# Side chains at the interface with a PemK-like, MazF-like toxin

The binder covers a patch of strands and loops on its target, a PemK-like, MazF-like toxin of a type II toxin-antitoxin system. This surface mixes nonpolar side chains with lysines, arginines and exposed backbone. The binder has 79 residues and meets it mainly through its third helix, flanked by the second and fourth.

Target sequence: MKKGDIVLVAFPFSDGPVKKLRPAVVLVSEDGYGDVCLSFVTSRLQRRSEFCIVLQTTAKSGLKAPSMVQLNKIVTLHRDHIQGQIGTVGMAEIQSIDAMLLEMFQL

Starting binder sequence: MDLEAAKRVSIKAMEVFLEDNPEDKNIQEMLKLYENGEDVTASDLQQIYWLGQEEPSLSPKLEAVLMELLKLIEEINAQ

Predicted starting complex, target first:
Amino acid sequence: MKKGDIVLVAFPFSDGPVKKLRPAVVLVSEDGYGDVCLSFVTSRLQRRSEFCIVLQTTAKSGLKAPSMVQLNKIVTLHRDHIQGQIGTVGMAEIQSIDAMLLEMFQL
Amino acid sequence: MDLEAAKRVSIKAMEVFLEDNPEDKNIQEMLKLYENGEDVTASDLQQIYWLGQEEPSLSPKLEAVLMELLKLIEEINAQ
Repeated sequence: MKKGDIVLVAFPFSDGPVKKLRPAVVLVSEDGYGDVCLSFVTSRLQRRSEFCIVLQTTAKSGLKAPSMVQLNKIVTLHRDHIQGQIGTVGMAEIQSIDAMLLEMFQL
Repeated sequence: MDLEAAKRVSIKAMEVFLEDNPEDKNIQEMLKLYENGEDVTASDLQQIYWLGQEEPSLSPKLEAVLMELLKLIEEINAQ
């Protein structure tokens, strides 16, 4: 599991009858404690904001719907919450993600 | 994975989704692919489930078919 991987994340605190599964982009690979830093993916394109990067539906990404990563929605979770890998983002998308992270954190 | 069950439940889920969202072109195109003979992968099942659960309000019919999908996903993950 590496930066740019698109993974499916299970949420243990769902209150509904339907378990919450959400794709996320890996921002920081697993540390020595098994923790991974992620940003969530949404198919709700109408919620686009300045911190969103559009993700392409390619064989490499494995995404089946037009999607965006919401870079301001960062979470750190133990790898046990990761149900599997969908694919990985392309090089252009990594560059856009990096540029947005620098801007977002004022670096 | 039971490919016939996965395909049947996936098609059912997309049809139910389209009852509430008849103008969704992405789901229309996906449904066409699977009706025309494409096999459903584990990733397909998981993503169809994700797209259905992103509805702001889950109808009882959509909720039921999402539970069928989740059962199949959990069976795949247990193998």

All structures and binding changes here are computed predictions, with nothing measured in a lab. Each candidate makes replacements in the binder and is compared with the reference, the best design so far.

## Helix 3 and its neighbors

In helix 3, Asp44 forms a salt bridge with target Lys64, and Leu51 rests on target Ala65. Which way does D44E + L51I move binding?

Upward, by prediction, so this candidate becomes the reference. Glu44 keeps the salt bridge and adds packing against Lys64. Ile51 stays on Ala65, and its backbone hydrogen-bonds to target Arg44, while binder Asn26 leaves Ala65. Glutamate's longer reach may help, though neither replacement is tested alone.

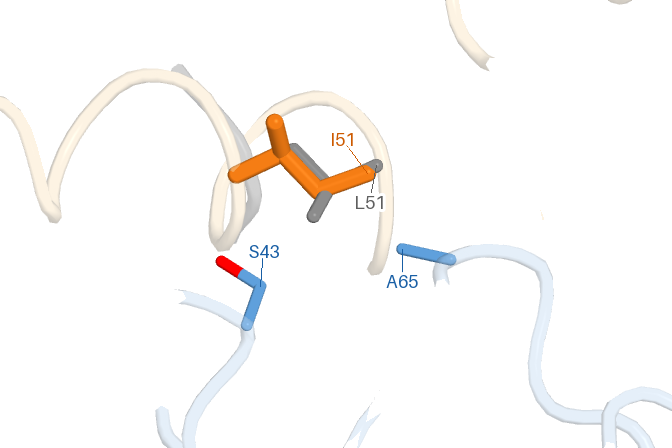
L51I beside target Ser43 and Ala65, with the old side chain gray, the new one orange and target residues blue. These views use one predicted model apiece and draw its polar contacts as dashes; the discussion ignores those that don't recur across predictions.

Asn26 in helix 2 hydrogen-bonds to the target's Lys64 backbone and touches its Pro66, while Glu35 has no steady contact. Gln46 lies on target Leu8, and Leu70 in helix 4 on target Lys19. Would N26T + E35R + Q46A + L70Y beat the reference?

Most likely, by the computed result, and all four are carried forward. Thr26 trades asparagine's contacts for target Ala65, Arg35 makes no lasting contact, and Ala46 and Tyr70 keep their predecessors' partners. Target Val18 gains binder Glu63 and loses Met67. A broad ring may suit lysine's hydrocarbon stem, but the contacts do not clearly explain the gain.

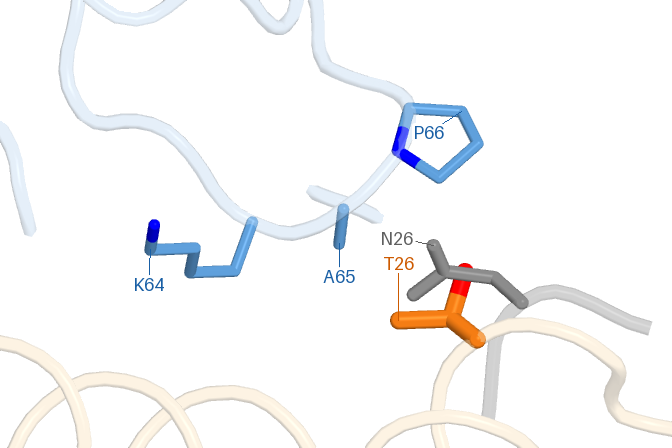
N26T near target Lys64, Ala65 and Pro66.

Ala46 touches target Leu8. Tyr49, also in helix 3, lies against target Val18, Lys19 and Leu21 and hydrogen-bonds to the Lys19 backbone. Would A46S + Y49W compromise the binder's hold?

Yes, severely in the prediction, and no reliable complex emerges. Serine puts a polar group beside leucine, while tryptophan is bulkier than tyrosine and lacks its hydroxyl. Either could be responsible.

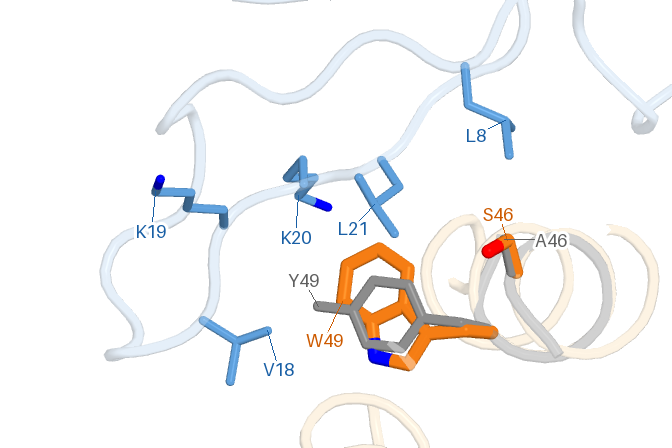
Y49W and A46S with target Leu8, Val18, Lys19 and Leu21.

Glu44 pairs with target Lys64, and Pro56, in the loop after helix 3, grazes target Arg44. Does E44Y + P56Y make a stronger or weaker binder?

A much weaker one is predicted, with its placement uncertain. Tyrosine cannot supply the salt bridge, and removing proline may also reshape the loop.

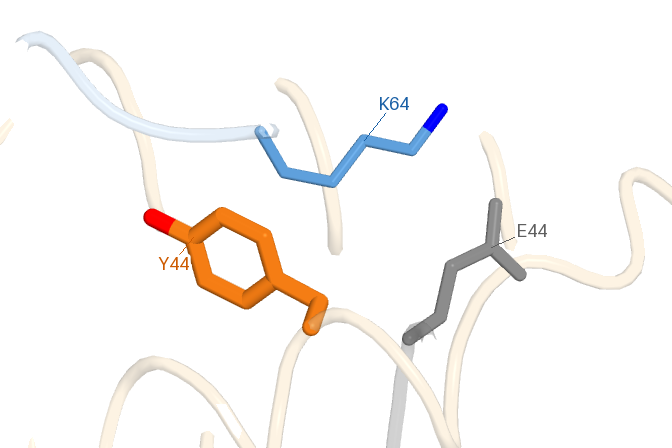
E44Y laid onto the earlier design's pose, beside target Lys64.

## The middle of helix 3

Gln47 hydrogen-bonds to the backbone of target Gly62 and Lys64 and nestles against its Leu63, Lys64 and Ile86. Gln53 touches target Lys20 and bonds to the Leu21 backbone. Does Q47G + Q53E render the binder less effective?

Yes, far less by prediction, leaving no dependable binding mode. Glycine removes a side chain and can destabilize a helix, while glutamate loses glutamine's ability to donate hydrogen bonds. Both could undermine the grip on the target's backbone.

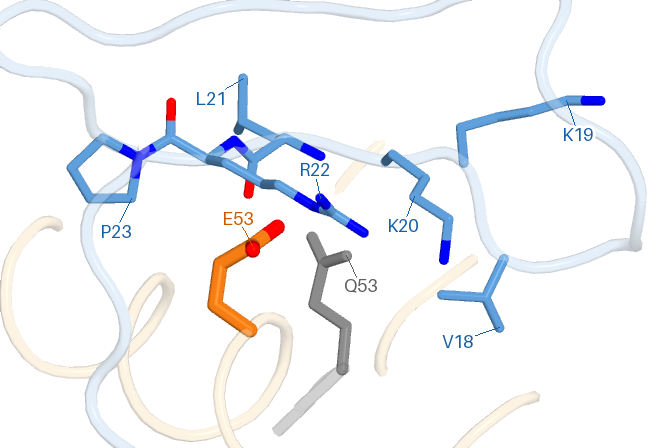
Q53E overlaid on the earlier design's pose, near target Lys19, Lys20 and Leu21.

Ala46 sits by target Leu8, and Tyr49 both covers and hydrogen-bonds to the target's Lys19 loop. In which direction does A46D + Y49F shift binding?

Sharply downward in the model, which cannot place the binder with confidence. Phenylalanine keeps the ring without the hydroxyl, and aspartate brings charge to a nonpolar contact. Their effects cannot be separated.

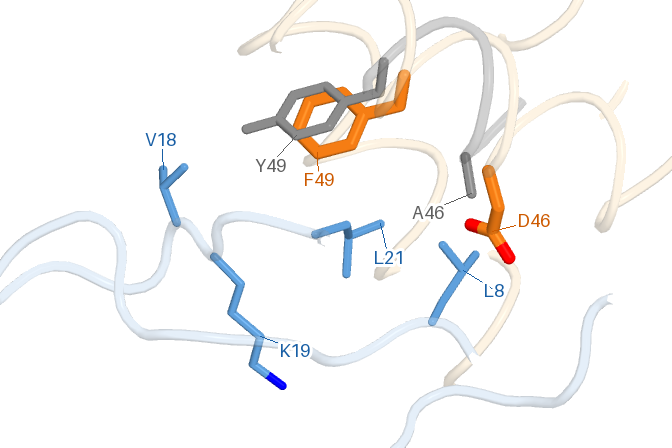
Y49F and A46D with target Leu8, Val18, Lys19 and Leu21.

Ile51 contacts target Ala65, and Leu58, in the loop after helix 3, contacts target Val18. Would I51V + L58I outdo the reference?

Probably not; it is predicted to fall short. Val51 only brushes target Ser43 and Ala65, and Ile58 scarcely reaches Val18, although binder Thr26 picks up target Pro66. Small changes in length and branching appear to loosen the packing.

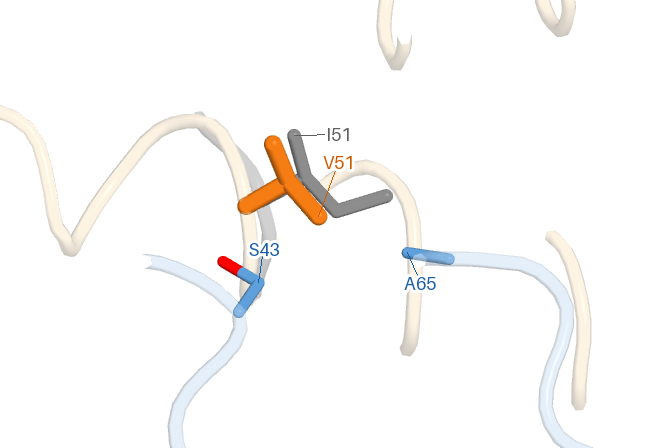
I51V near target Ser43 and Ala65.

Gln47 bonds to the target's backbone at Gly62 and Lys64, and Tyr49 does so at Lys19. Is Q47F + Y49L likely to weaken the hold?

Yes, a large loss is expected, and the modelled arrangement is unreliable. Neither new side chain can hydrogen-bond, which suggests that nonpolar bulk is a poor substitute for at least one of them.

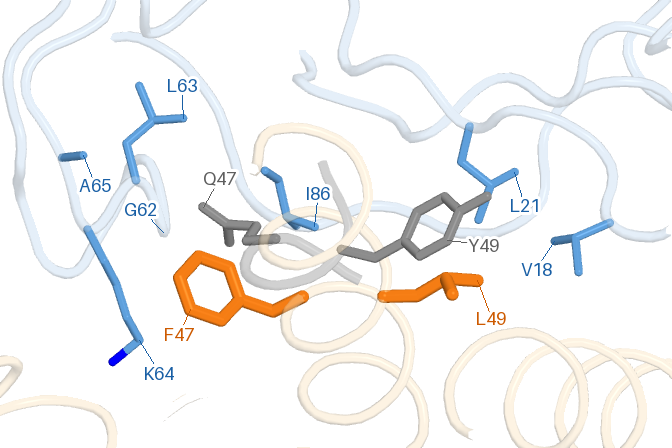
Q47F and Y49L among target Val18, Leu21, Gly62, Lys64 and Ile86.

## The flanking helices and the central aromatic residues

Leu3 in helix 1 has no steady contact, and Met30 in helix 2 grazes target Lys64. Gln53 engages target Lys20 and the Leu21 backbone, and Tyr70 lies along target Lys19. Is L3A + M30L + Q53S + Y70R stronger or weaker?

Weaker, as computed. Ala3 stays out of contact, Leu30 settles against Lys64, and Arg70 bonds to the Lys19 backbone and touches Leu21. Binder Thr26 and Ile73 gain target Pro66 and Leu21, respectively. However, Ser53 merely skims target Val18, which binder Glu63 leaves. Losing glutamine's reach may outweigh the additions.

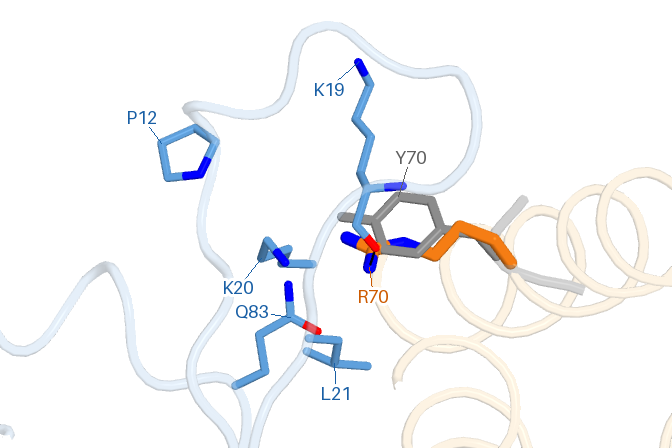
Y70R near target Lys19, Lys20 and Leu21.

Thr26 touches target Ala65, and Tyr49 spans target Val18, Lys19 and Leu21. Does T26M + Y49W make the binder less effective?

Yes, by a wide predicted margin, with no trustworthy complex. Tryptophan at 49 has now fared badly with two different partners, casting suspicion on the larger ring without clearing Met26.

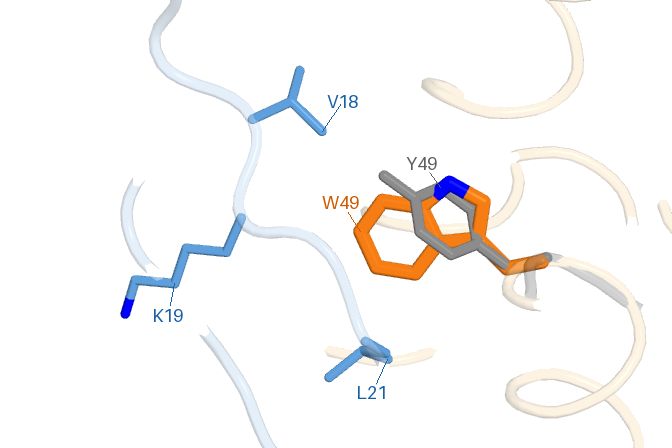
Y49W with target Val18, Lys19 and Leu21.

Trp50 in helix 3 spreads over target Pro23, Val41, Thr42 and Ser43, while Gln53 bonds to the target's Leu21 backbone. Where does W50F + Q53L take binding?

Steeply downward by prediction, with the docking unresolved. The smaller ring probably covers less of this patch, and leucine cannot make glutamine's hydrogen bond.

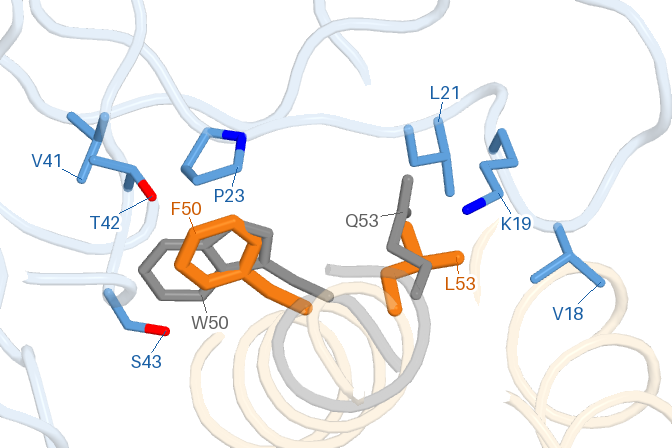
W50F and Q53L near target Leu21, Pro23, Val41, Thr42 and Ser43.

Glu44 pairs with target Lys64, Trp50 covers the patch around target Val41, and Ile51 touches target Ala65. Met67 in helix 4 meets target Pro17. Would E44D + W50F + I51K + M67K surpass the reference?

Probably not; it falls far behind in the prediction and has no convincing placement. Aspartate forms the salt bridge in the starting design, so likelier causes are the smaller ring or the lysines added opposite an already basic surface.

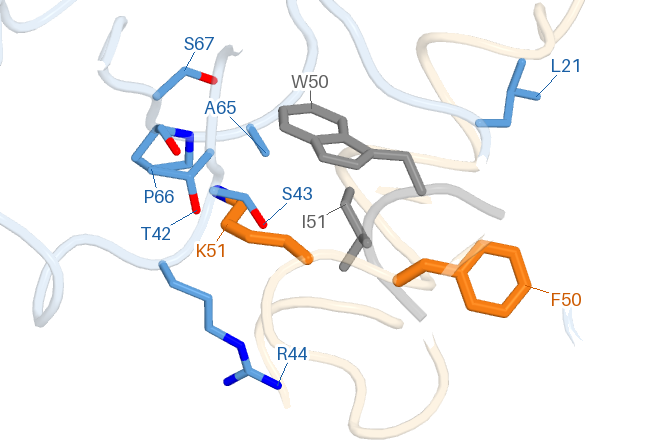
W50F and I51K superposed on the earlier design's pose, near target Thr42, Ser43, Arg44 and Ala65.

## The end of helix 3

Glu54 hydrogen-bonds to target Thr42 and Ser43, lies against its Arg44 and forms a salt bridge with its Arg47. Met67 touches target Pro17. Would E54A + M67F loosen the hold?

Yes, greatly, according to the model. Ala54 retains only the hydrogen bond from its own backbone to Arg44, and Phe67 hardly meets Pro17. The missing carboxylate network is the likelier cause.

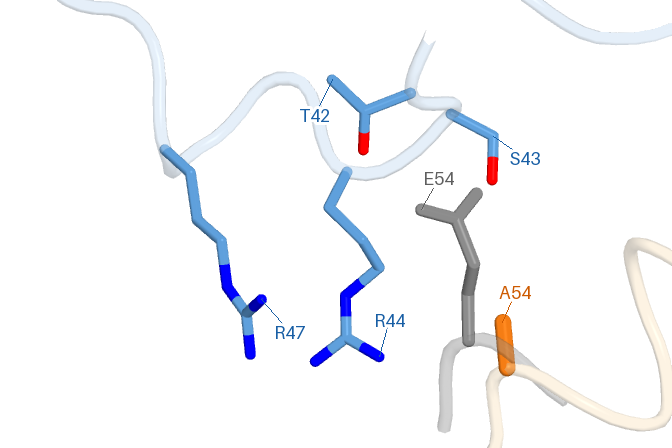
E54A facing target Thr42, Ser43, Arg44 and Arg47.

Binder Ser43 grazes target Gly62 and Ile86, and Gln47 bonds to the target backbone nearby. Glu54 pairs with target Arg47, and Leu66 in helix 4 touches target Val18. Does S43T + Q47L + E54M + L66I bind more strongly or more weakly?

Far more weakly, by prediction, and its position is doubtful. Stripping polar groups from both 47 and 54 plausibly matters more than the two conservative replacements.

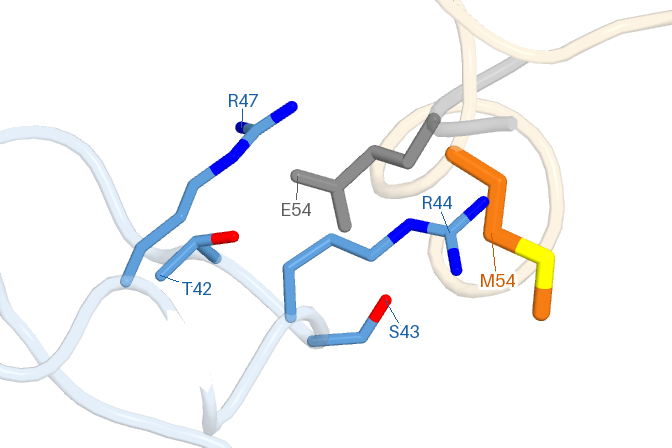
E54M laid onto the earlier design's pose, by target Thr42, Ser43, Arg44 and Arg47.

Tyr49 bonds to the target's Lys19 backbone, and Glu54 to its Thr42, Ser43 and Arg47. Is the binder less effective with Y49F + E54L?

Yes, much less in the calculation, which yields no credible complex. Both replacements preserve bulk but remove hydrogen-bonding groups, so shape alone seems insufficient.

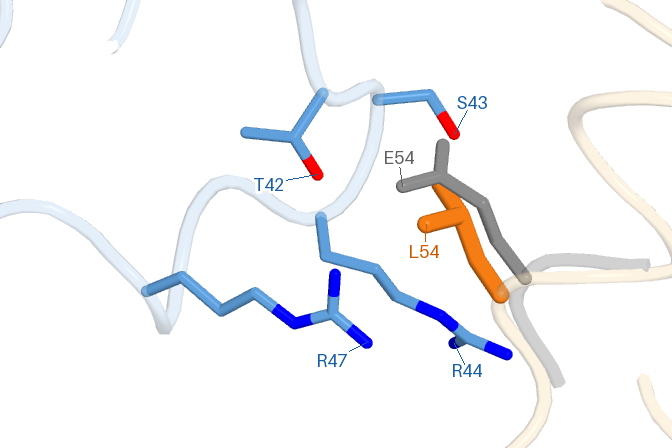
E54L overlaid on the earlier design's pose, with target Thr42, Ser43, Arg44 and Arg47.

## The target's loops

Gln47 reaches the backbone of target Gly62 and Lys64, and Glu55, just past helix 3, forms a salt bridge with target Arg44. Which way does binding go with Q47N + E55W?

Far downward, as modelled, with no assured orientation. Asparagine keeps the amide but may be too short, and tryptophan gives up the charge pairing.

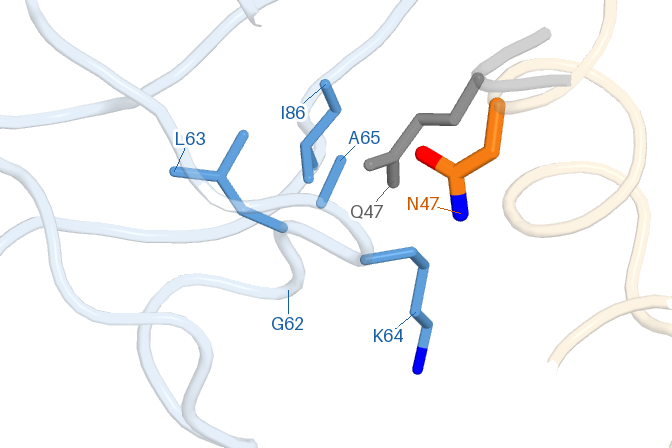
Q47N superposed on the earlier design's pose, near target Gly62, Leu63, Lys64 and Ile86.

Met30 brushes target Lys64, and Glu55 pairs with target Arg44. In helix 4, Leu66 touches target Val18 and Asn77 hydrogen-bonds to target Gln83. Would M30W + E55R + L66V + N77D beat the reference?

Probably not; predicted binding is much poorer, and the pose is uncertain. Arg55 could repel target Arg44, although crowding by Trp30 or the helix 4 replacements could also contribute.

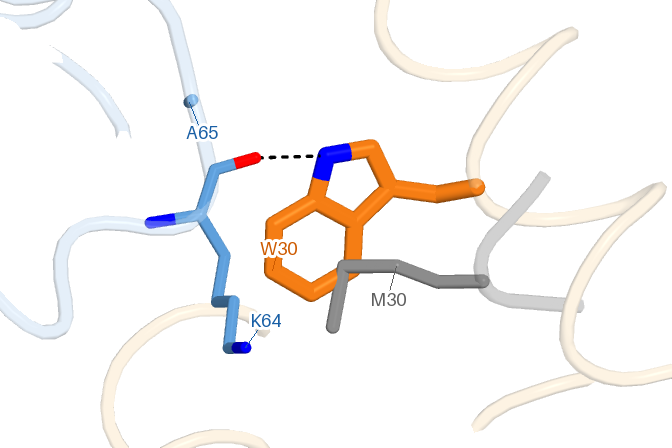
M30W beside target Lys64 and Ala65.

Thr26 rests on target Ala65, and Glu63 in helix 4 lies against target Pro17 and Val18. Would T26N + E63I compromise the hold?

Unlikely; the hold is predicted to tighten, and both replacements are kept. The restored Asn26 again bonds to the target's Lys64 backbone and touches Pro66, while Ile63 contacts Pro17 alone. Binder Glu54 gains packing on target Ser43 but loses its backbone bond to Arg44, and binder Leu58 and Met67 lose their contacts. The recovered hydrogen bond or a nonpolar partner for proline may explain the gain. The earlier candidate containing N26T may therefore have improved despite that replacement.

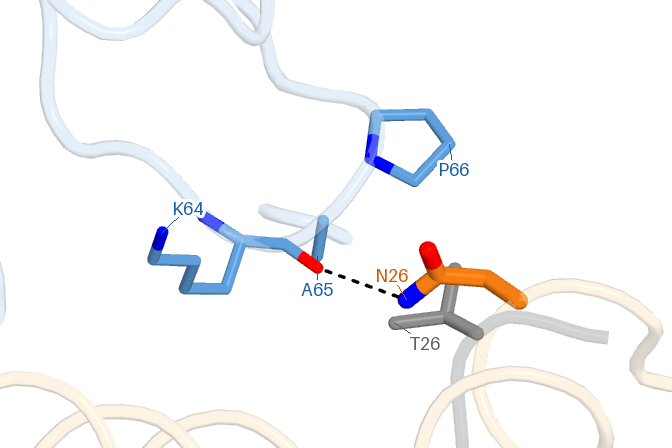
T26N with target Lys64, Ala65 and Pro66.

## What the target asks of a binder

The best design carries E35R + D44E + Q46A + L51I + E63I + L70Y. Its modelled interface is confident, and it is predicted to bind far better than the starting design.

Final binder sequence: MDLEAAKRVSIKAMEVFLEDNPEDKNIQEMLKLYRNGEDVTASELAQIYWIGQEEPSLSPKLIAVLMELYKLIEEINAQ

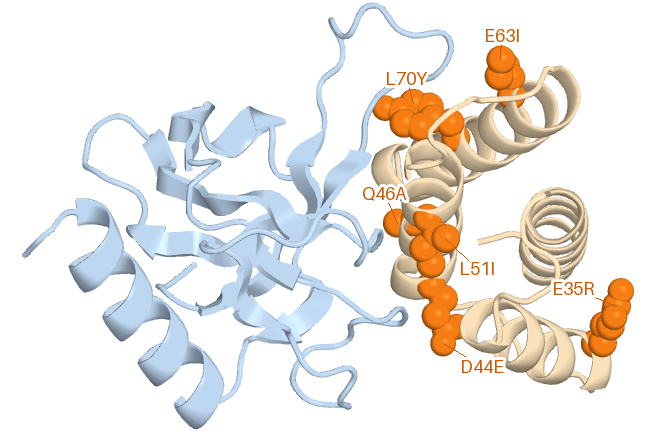
The final complex, with the target pale blue, the binder pale orange and side chains that differ from the start as orange spheres.

The predictions favor keeping the core of helix 3: Gln47, Tyr49 and Gln53 to hydrogen-bond with the target's backbone, Trp50 to cover the patch around its Val41, and Glu54 to engage its Thr42, Ser43 and Arg47. Acidic side chains at binder positions 44 and 55 complement target Lys64 and Arg44.

Around that core, the favored binder has a small alanine at 46, isoleucines at 51 and 63, an asparagine at 26 that reaches the target's backbone, and a tyrosine at 70 along target Lys19. Because replacements always come in groups, each preference is an inference. The predictions argue against shortening the core side chains, trading their polar groups for hydrocarbon, enlarging the ring at 49, or placing positive charge opposite the target's Arg44.